# Mutating a minibinder against a pentapeptide repeat protein

A phenylalanine, sharing a patch of loops with several arginines, marks this site on a pentapeptide repeat-containing protein from Gammaproteobacteria. All structures and binding outcomes here are predictions, with no affinity experiments behind them.

Target, possibly one domain of the protein: MLIGTGFSTVEALDIRDLEILAASGACTSCNLIRADLSGADLAGSDLNKVSLIGANLTKANLKGANLNWAVLRMATLRGSDLSNGRLIRVNLRNADLTGANLSGTDLFGAYLRDSNLTGANLQNANMTGVILTGAVFCGTIMPDGTTNNSDC

Starting 91-residue binder: DNLLDLSDEDFETAVDLYVVDIMSFLEFLKQQNPDVKKEIEEMEAKLEEIMDNPGLSREEIVKILEEGMKLVEKLEKTHPKSAQEYEDRSQ

Each mutant is made from, and compared with, the best design so far: the reference. Mutations are always in the binder.

## p.Met23Phe

Q: True or false: p.Met23Phe would boost predicted affinity.

A: False; it goes down. Met23, in helix 1, rests against target Tyr111 and Ile131. The mutant cannot be placed reliably, perhaps because a rigid ring fits less easily than flexible methionine.

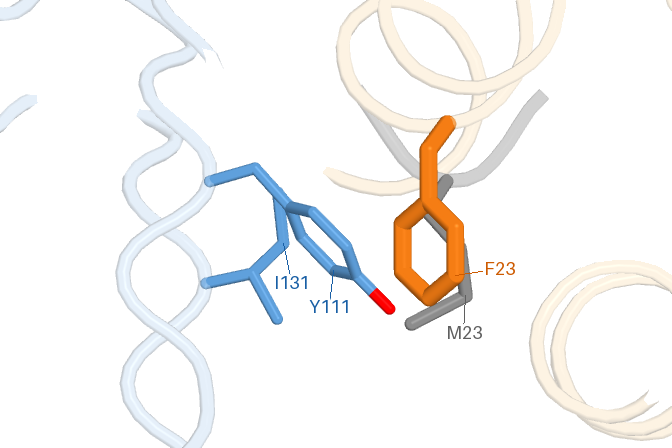
p.Met23Phe near target Tyr111 and Ile131, with the old side chain gray, the new orange and target residues blue. Only one of the repeated predictions is pictured each time, with dashes for its possible hydrogen bonds; a bond that most other predictions lack is treated as absent in the text.

## p.Asp1Glu

Q: May I ask whether p.Asp1Glu is bad news for predicted binding?

A: Neither good nor bad. Neither acid holds the target from this terminal loop, and small contact shifts elsewhere make little difference.

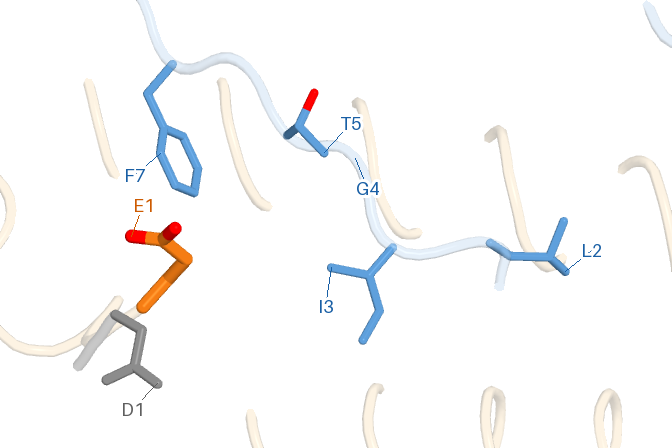
p.Asp1Glu near target Leu2, Ile3 and Phe7.

## p.Asp16Ile, p.Gln32Leu and p.Met51Glu

Q: If the reference acquires p.Asp16Ile, p.Gln32Leu and p.Met51Glu, which way does predicted binding move?

A: Downward, with no dependable pose. Gln32 has no steady partner, and Met51, in helix 2, touches target Arg93. Isoleucine cannot keep Asp16's salt bridge to target Arg73, a plausible but unisolated cause.

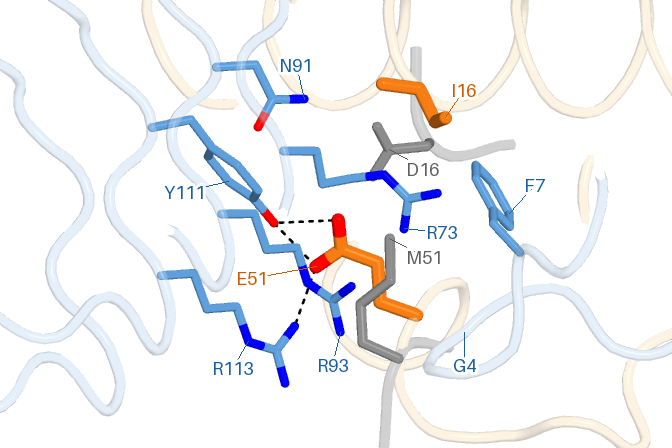
p.Met51Glu and p.Asp16Ile with target Arg73, Arg93 and Arg113.

## p.Asn2Met and p.Ser24Asn

Q: Suppose p.Asn2Met and p.Ser24Asn were present. Would the binder be poorer?

A: Yes, far poorer in prediction, and its placement is uncertain. Asn2 makes no lasting contact, whereas Ser24 hydrogen-bonds to the target's Gly109 backbone. Asparagine may be too bulky there, though either mutation could contribute.

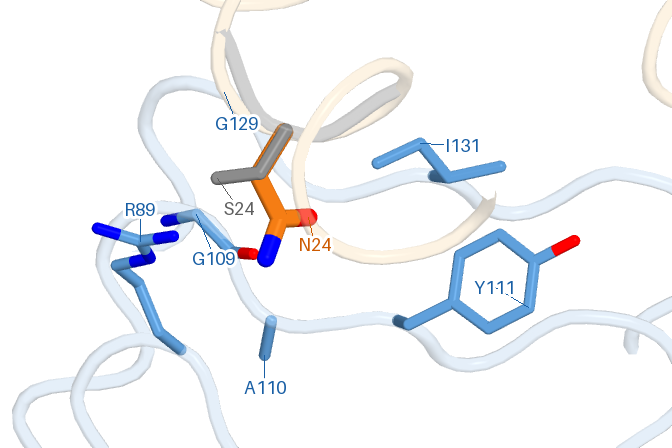
p.Ser24Asn laid onto the reference pose, near target Arg89 and Gly109.

## p.Asp10Glu and p.Phe28Leu

Q: True or false: p.Asp10Glu with p.Phe28Leu would raise predicted affinity.

A: False; it falls sharply, and no trustworthy pose emerges. Asp10 has no steady partner, but Phe28 lies against target Phe108 and Thr128, making its lost ring the likelier cause.

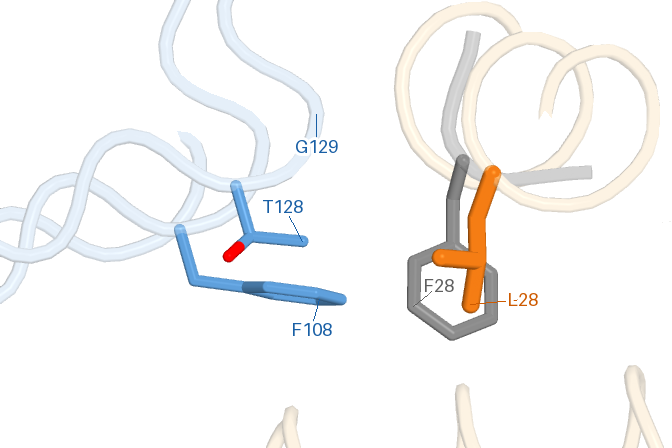
p.Phe28Leu with target Phe108 and Thr128.

## p.Asp1Ser and p.Asp52Glu

Q: Are p.Asp1Ser and p.Asp52Glu bad news for predicted binding?

A: Yes, very bad, leaving the pose unresolved. Asp52 forms a salt bridge with target Arg113. Glutamate keeps the charge but is longer, so geometry may matter, although p.Asp1Ser cannot be excluded.

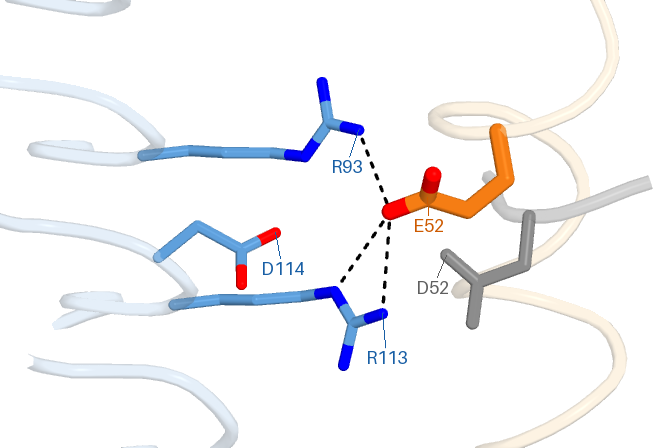
p.Asp52Glu with target Arg93 and Arg113.

## p.Arg89Met

Q: Where would p.Arg89Met send predicted binding?

A: Downward. The binder's Arg89, in helix 4, leans on target Phe108; the mutant has no reliable placement. Arginine's flat, charged tip can favor an aromatic face in a way methionine may not reproduce.

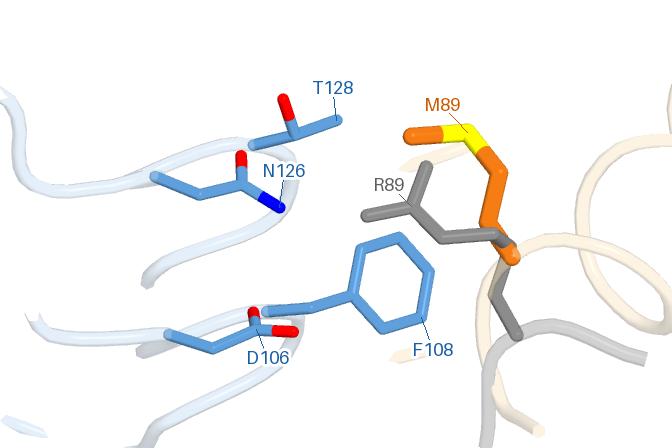
p.Arg89Met with target Asp106 and Phe108.

## p.Tyr18Lys, p.Glu27Asp and p.Ser90Thr

Q: Suppose p.Tyr18Lys, p.Glu27Asp and p.Ser90Thr were present. Would binding suffer?

A: Yes, it is predicted to weaken, with the pose in doubt. Tyr18 has no steady contact, Glu27 meets target Gly129 and Ile131, and Ser90 meets target Phe108. Shortening the acid or branching the serine could disturb the fit.

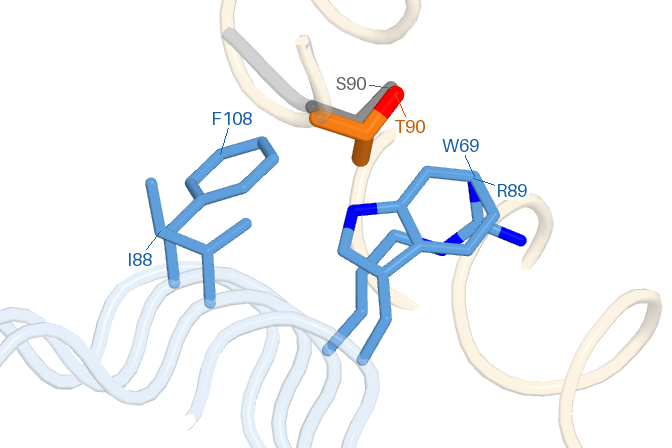
p.Ser90Thr laid onto the reference pose, near target Trp69 and Phe108.

## p.Asp1Asn

Q: True or false: p.Asp1Asn would boost predicted affinity.

A: False; it stays level. Charged or neutral, this terminal residue does not engage the target.

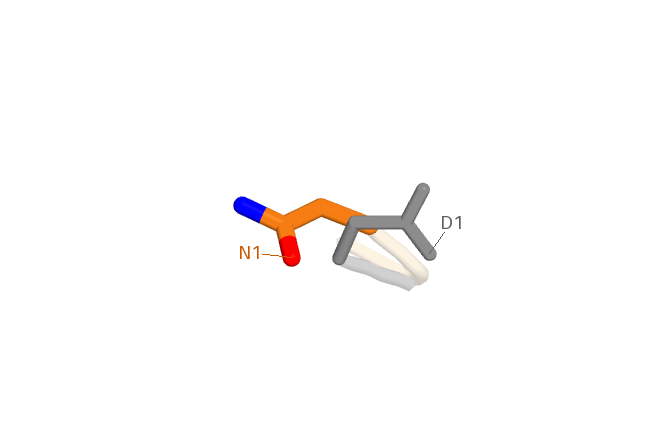
p.Asp1Asn, with the old binder laid onto the new pose and no target residue close enough to draw.

## p.Asp10Glu

Q: May I ask whether p.Asp10Glu alone harms predicted binding?

A: It neither harms nor helps. The longer acid just grazes target Val10, while binder Ser90 gains a hydrogen bond to target Arg89. This points to p.Phe28Leu as the cause of their earlier joint decline.

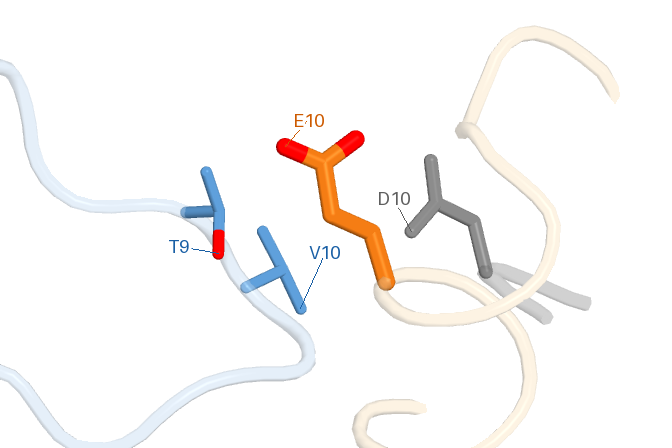
p.Asp10Glu with target Thr9 and Val10.

## p.Thr13Asp and p.Met51Asp

Q: If the reference acquires p.Thr13Asp and p.Met51Asp, which way does predicted binding move?

A: Strongly upward, and this becomes the reference. Position 13, previously unpartnered in helix 1, forms a salt bridge with target Arg73. Position 51 goes from touching target Arg93 to salt bridges with it and Arg113. Both acids complement positive charges, but their shares of the gain are unknown.

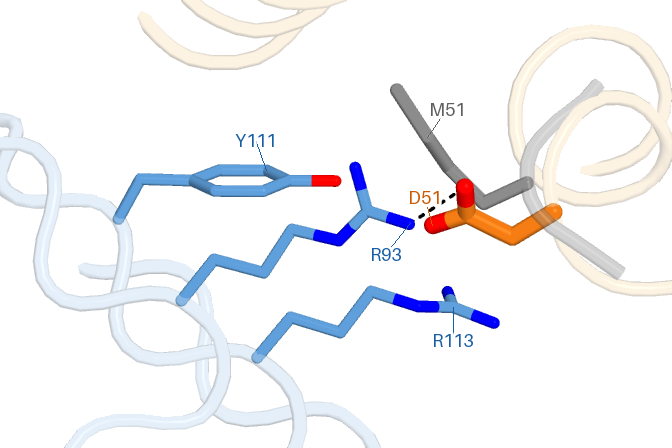
p.Met51Asp with target Arg93 and Arg113.

## p.Glu9Asp

Q: Suppose p.Glu9Asp were present. Would the binder be poorer?

A: No, about as good in prediction. Neither acid steadily reaches the target, though binder Tyr86 now also rests against target Arg89.

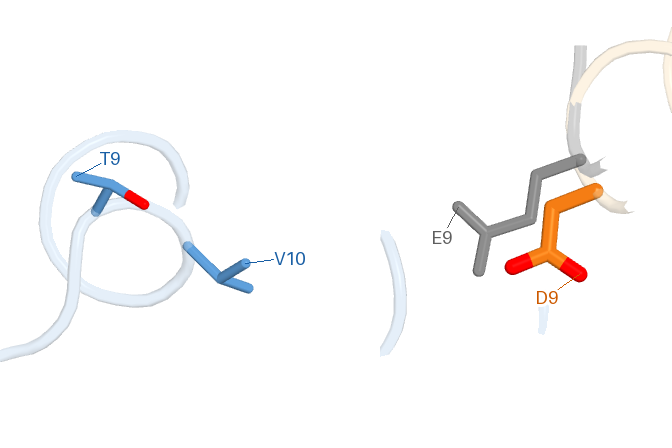
p.Glu9Asp with target Thr9 and Val10.

## p.Val20His

Q: True or false: p.Val20His would raise predicted affinity.

A: True, and the mutation is carried forward. In the reference, Val20 touches target Tyr111. Histidine keeps that contact, adds target Asn91, and hydrogen-bonds to target Arg89 and the Gly109 backbone. Its polar ring apparently outweighs contacts lost by binder Met23 and Glu27.

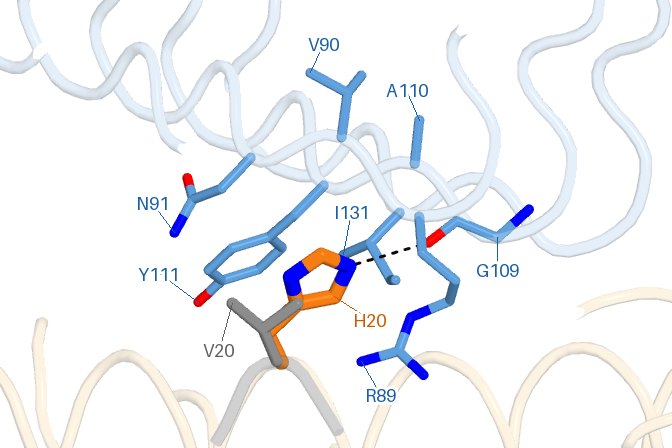
p.Val20His with target Arg89, Asn91, Gly109 and Tyr111.

## p.Asp13Asn, p.Met23Phe and p.Glu48Thr

Q: Are p.Asp13Asn, p.Met23Phe and p.Glu48Thr bad news for predicted binding?

A: Yes, very bad. Asn13 reduces the salt bridge with target Arg73 to a hydrogen bond. Phe23, unfavorable earlier, still touches target Ile131. The shorter Thr48 loses glutamate's hydrogen bond to target Thr133 and only skims it and Arg113. All three may contribute.

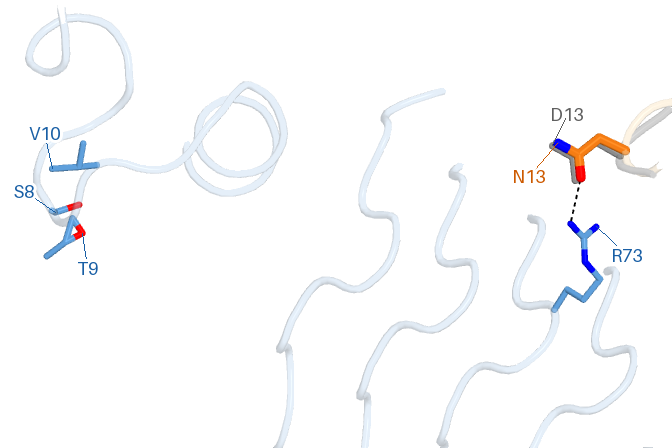
p.Asp13Asn with target Arg73.

## p.Phe28Val and p.Glu48Lys

Q: Where would p.Phe28Val with p.Glu48Lys send predicted binding?

A: Steeply downward, without a credible pose. Valine removes the ring beside target Phe108, while lysine replaces the partner of target Thr133 and puts positive charge near target Arg113. Either could be costly.

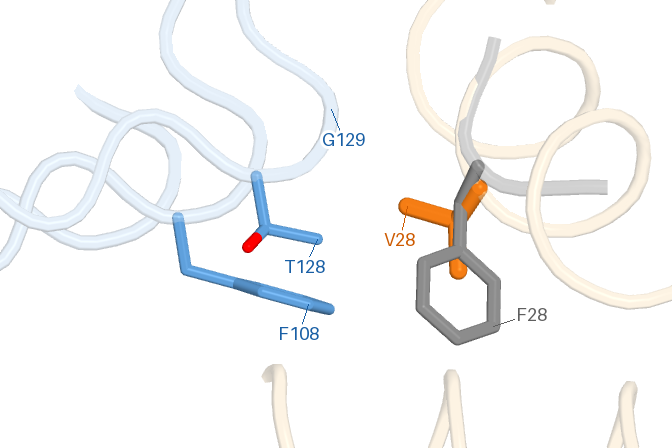
p.Phe28Val with target Phe108 and Thr128.

## p.Tyr18Asp, p.Gln31Glu and p.Asp51Phe

Q: Suppose p.Tyr18Asp, p.Gln31Glu and p.Asp51Phe were present. Would the binder be poorer?

A: No, it is predicted to be better, and all three join the reference. Position 18 remains unpartnered, and Glu31 keeps glutamine's hydrogen bond to the target's Gly129 backbone. Phe51 gives up salt bridges to lie against target Arg93 and Arg113. Ring-arginine attraction may compensate, and the new acids may suit this positive site, but no mutation is isolated.

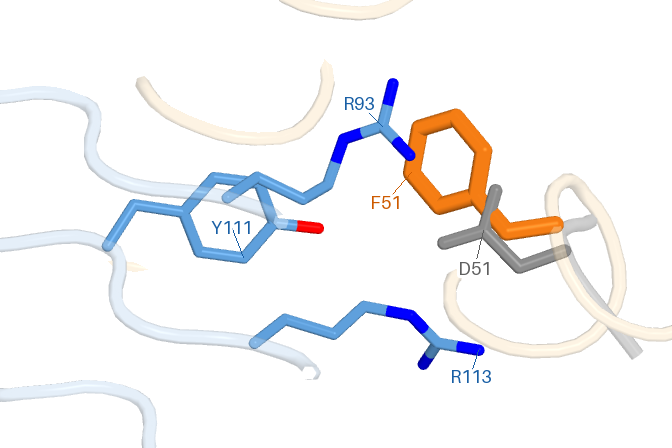
p.Asp51Phe with target Arg93 and Arg113.

## p.Met23Gly

Q: True or false: p.Met23Gly would boost predicted affinity.

A: False; it drops. Glycine scarcely reaches target Ile131, and neighboring Ser24 loses its hold on target Arg89 and Gly109. Removing the side chain probably leaves a gap and may loosen the helix.

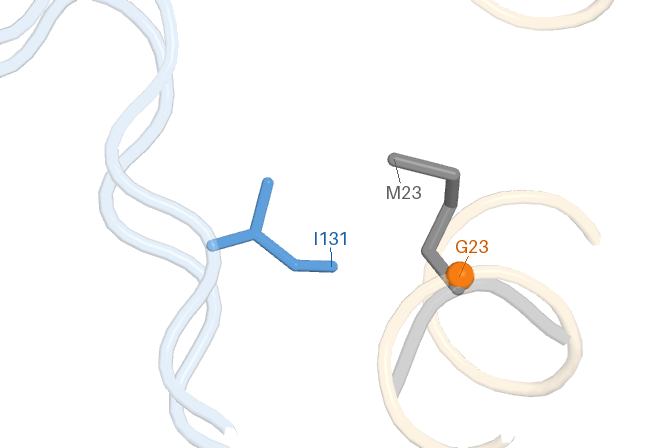
p.Met23Gly with target Ile131.

## p.Phe28Leu

Q: May I ask whether p.Phe28Leu alone is bad news for predicted binding?

A: Yes, very bad. Leucine still touches target Phe108 but loses Thr128, and binder Ser24 loses its hydrogen bond to target Gly109. Hydrophobicity alone seems insufficient without the ring's breadth.

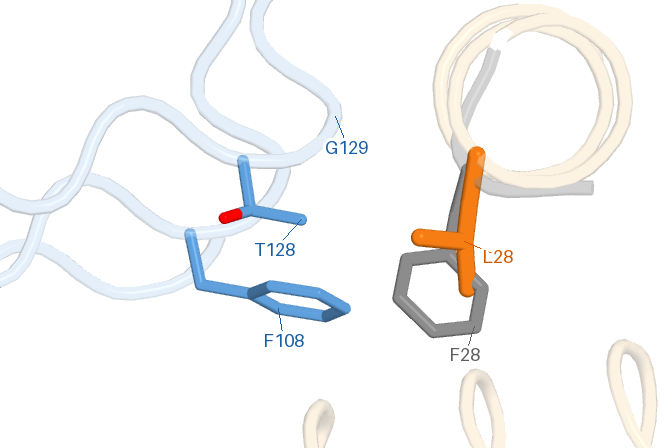
p.Phe28Leu with target Phe108 and Thr128.

## The resulting design

The best design carries p.Thr13Asp, p.Tyr18Asp, p.Val20His, p.Gln31Glu and p.Met51Phe. It is predicted to bind far better than the start, with a confidently modelled interface.

Its sequence: DNLLDLSDEDFEDAVDLDVHDIMSFLEFLKEQNPDVKKEIEEMEAKLEEIFDNPGLSREEIVKILEEGMKLVEKLEKTHPKSAQEYEDRSQ

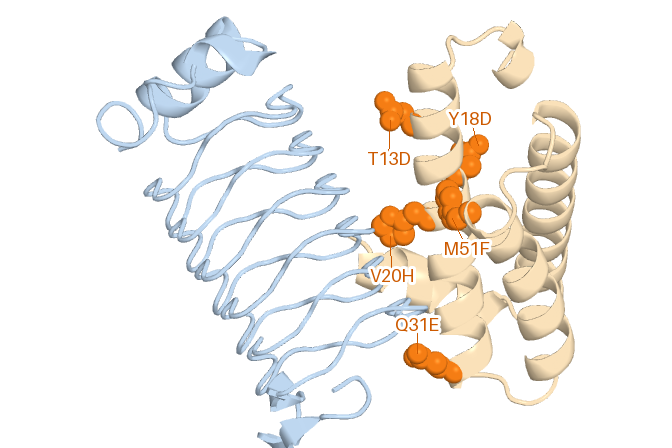
The final complex, with target pale blue, binder pale orange and side chains differing from the start as orange spheres.

## What this target wants

The predictions favor acids facing the target's arginines: binder Asp13 and Asp16 at Arg73, Asp16 also at Arg93, Asp21 at Arg89, and Asp52 at Arg113. Binder position 51 accommodates aspartate or phenylalanine beside Arg93 and Arg113.

Around target Phe108, they favor binder Phe28, Tyr86 and Arg89, and beside target Ile131, a flexible Met23. Hydrogen bonds complete the modelled interface: binder His20 and the small Ser24 to the target's Gly109 backbone, Glu31 to its Gly129 backbone, and Glu48 to its Thr133.

The predictions argue against shrinking binder Phe28, putting glycine or phenylalanine at 23, or methionine at 89. Less certainly, since these mutations came in groups, they discourage enlarging Ser24, lengthening Asp52, or removing the acids at 13, 16 and 48. Conservative changes at binder positions 1, 9 and 10 make little predicted difference.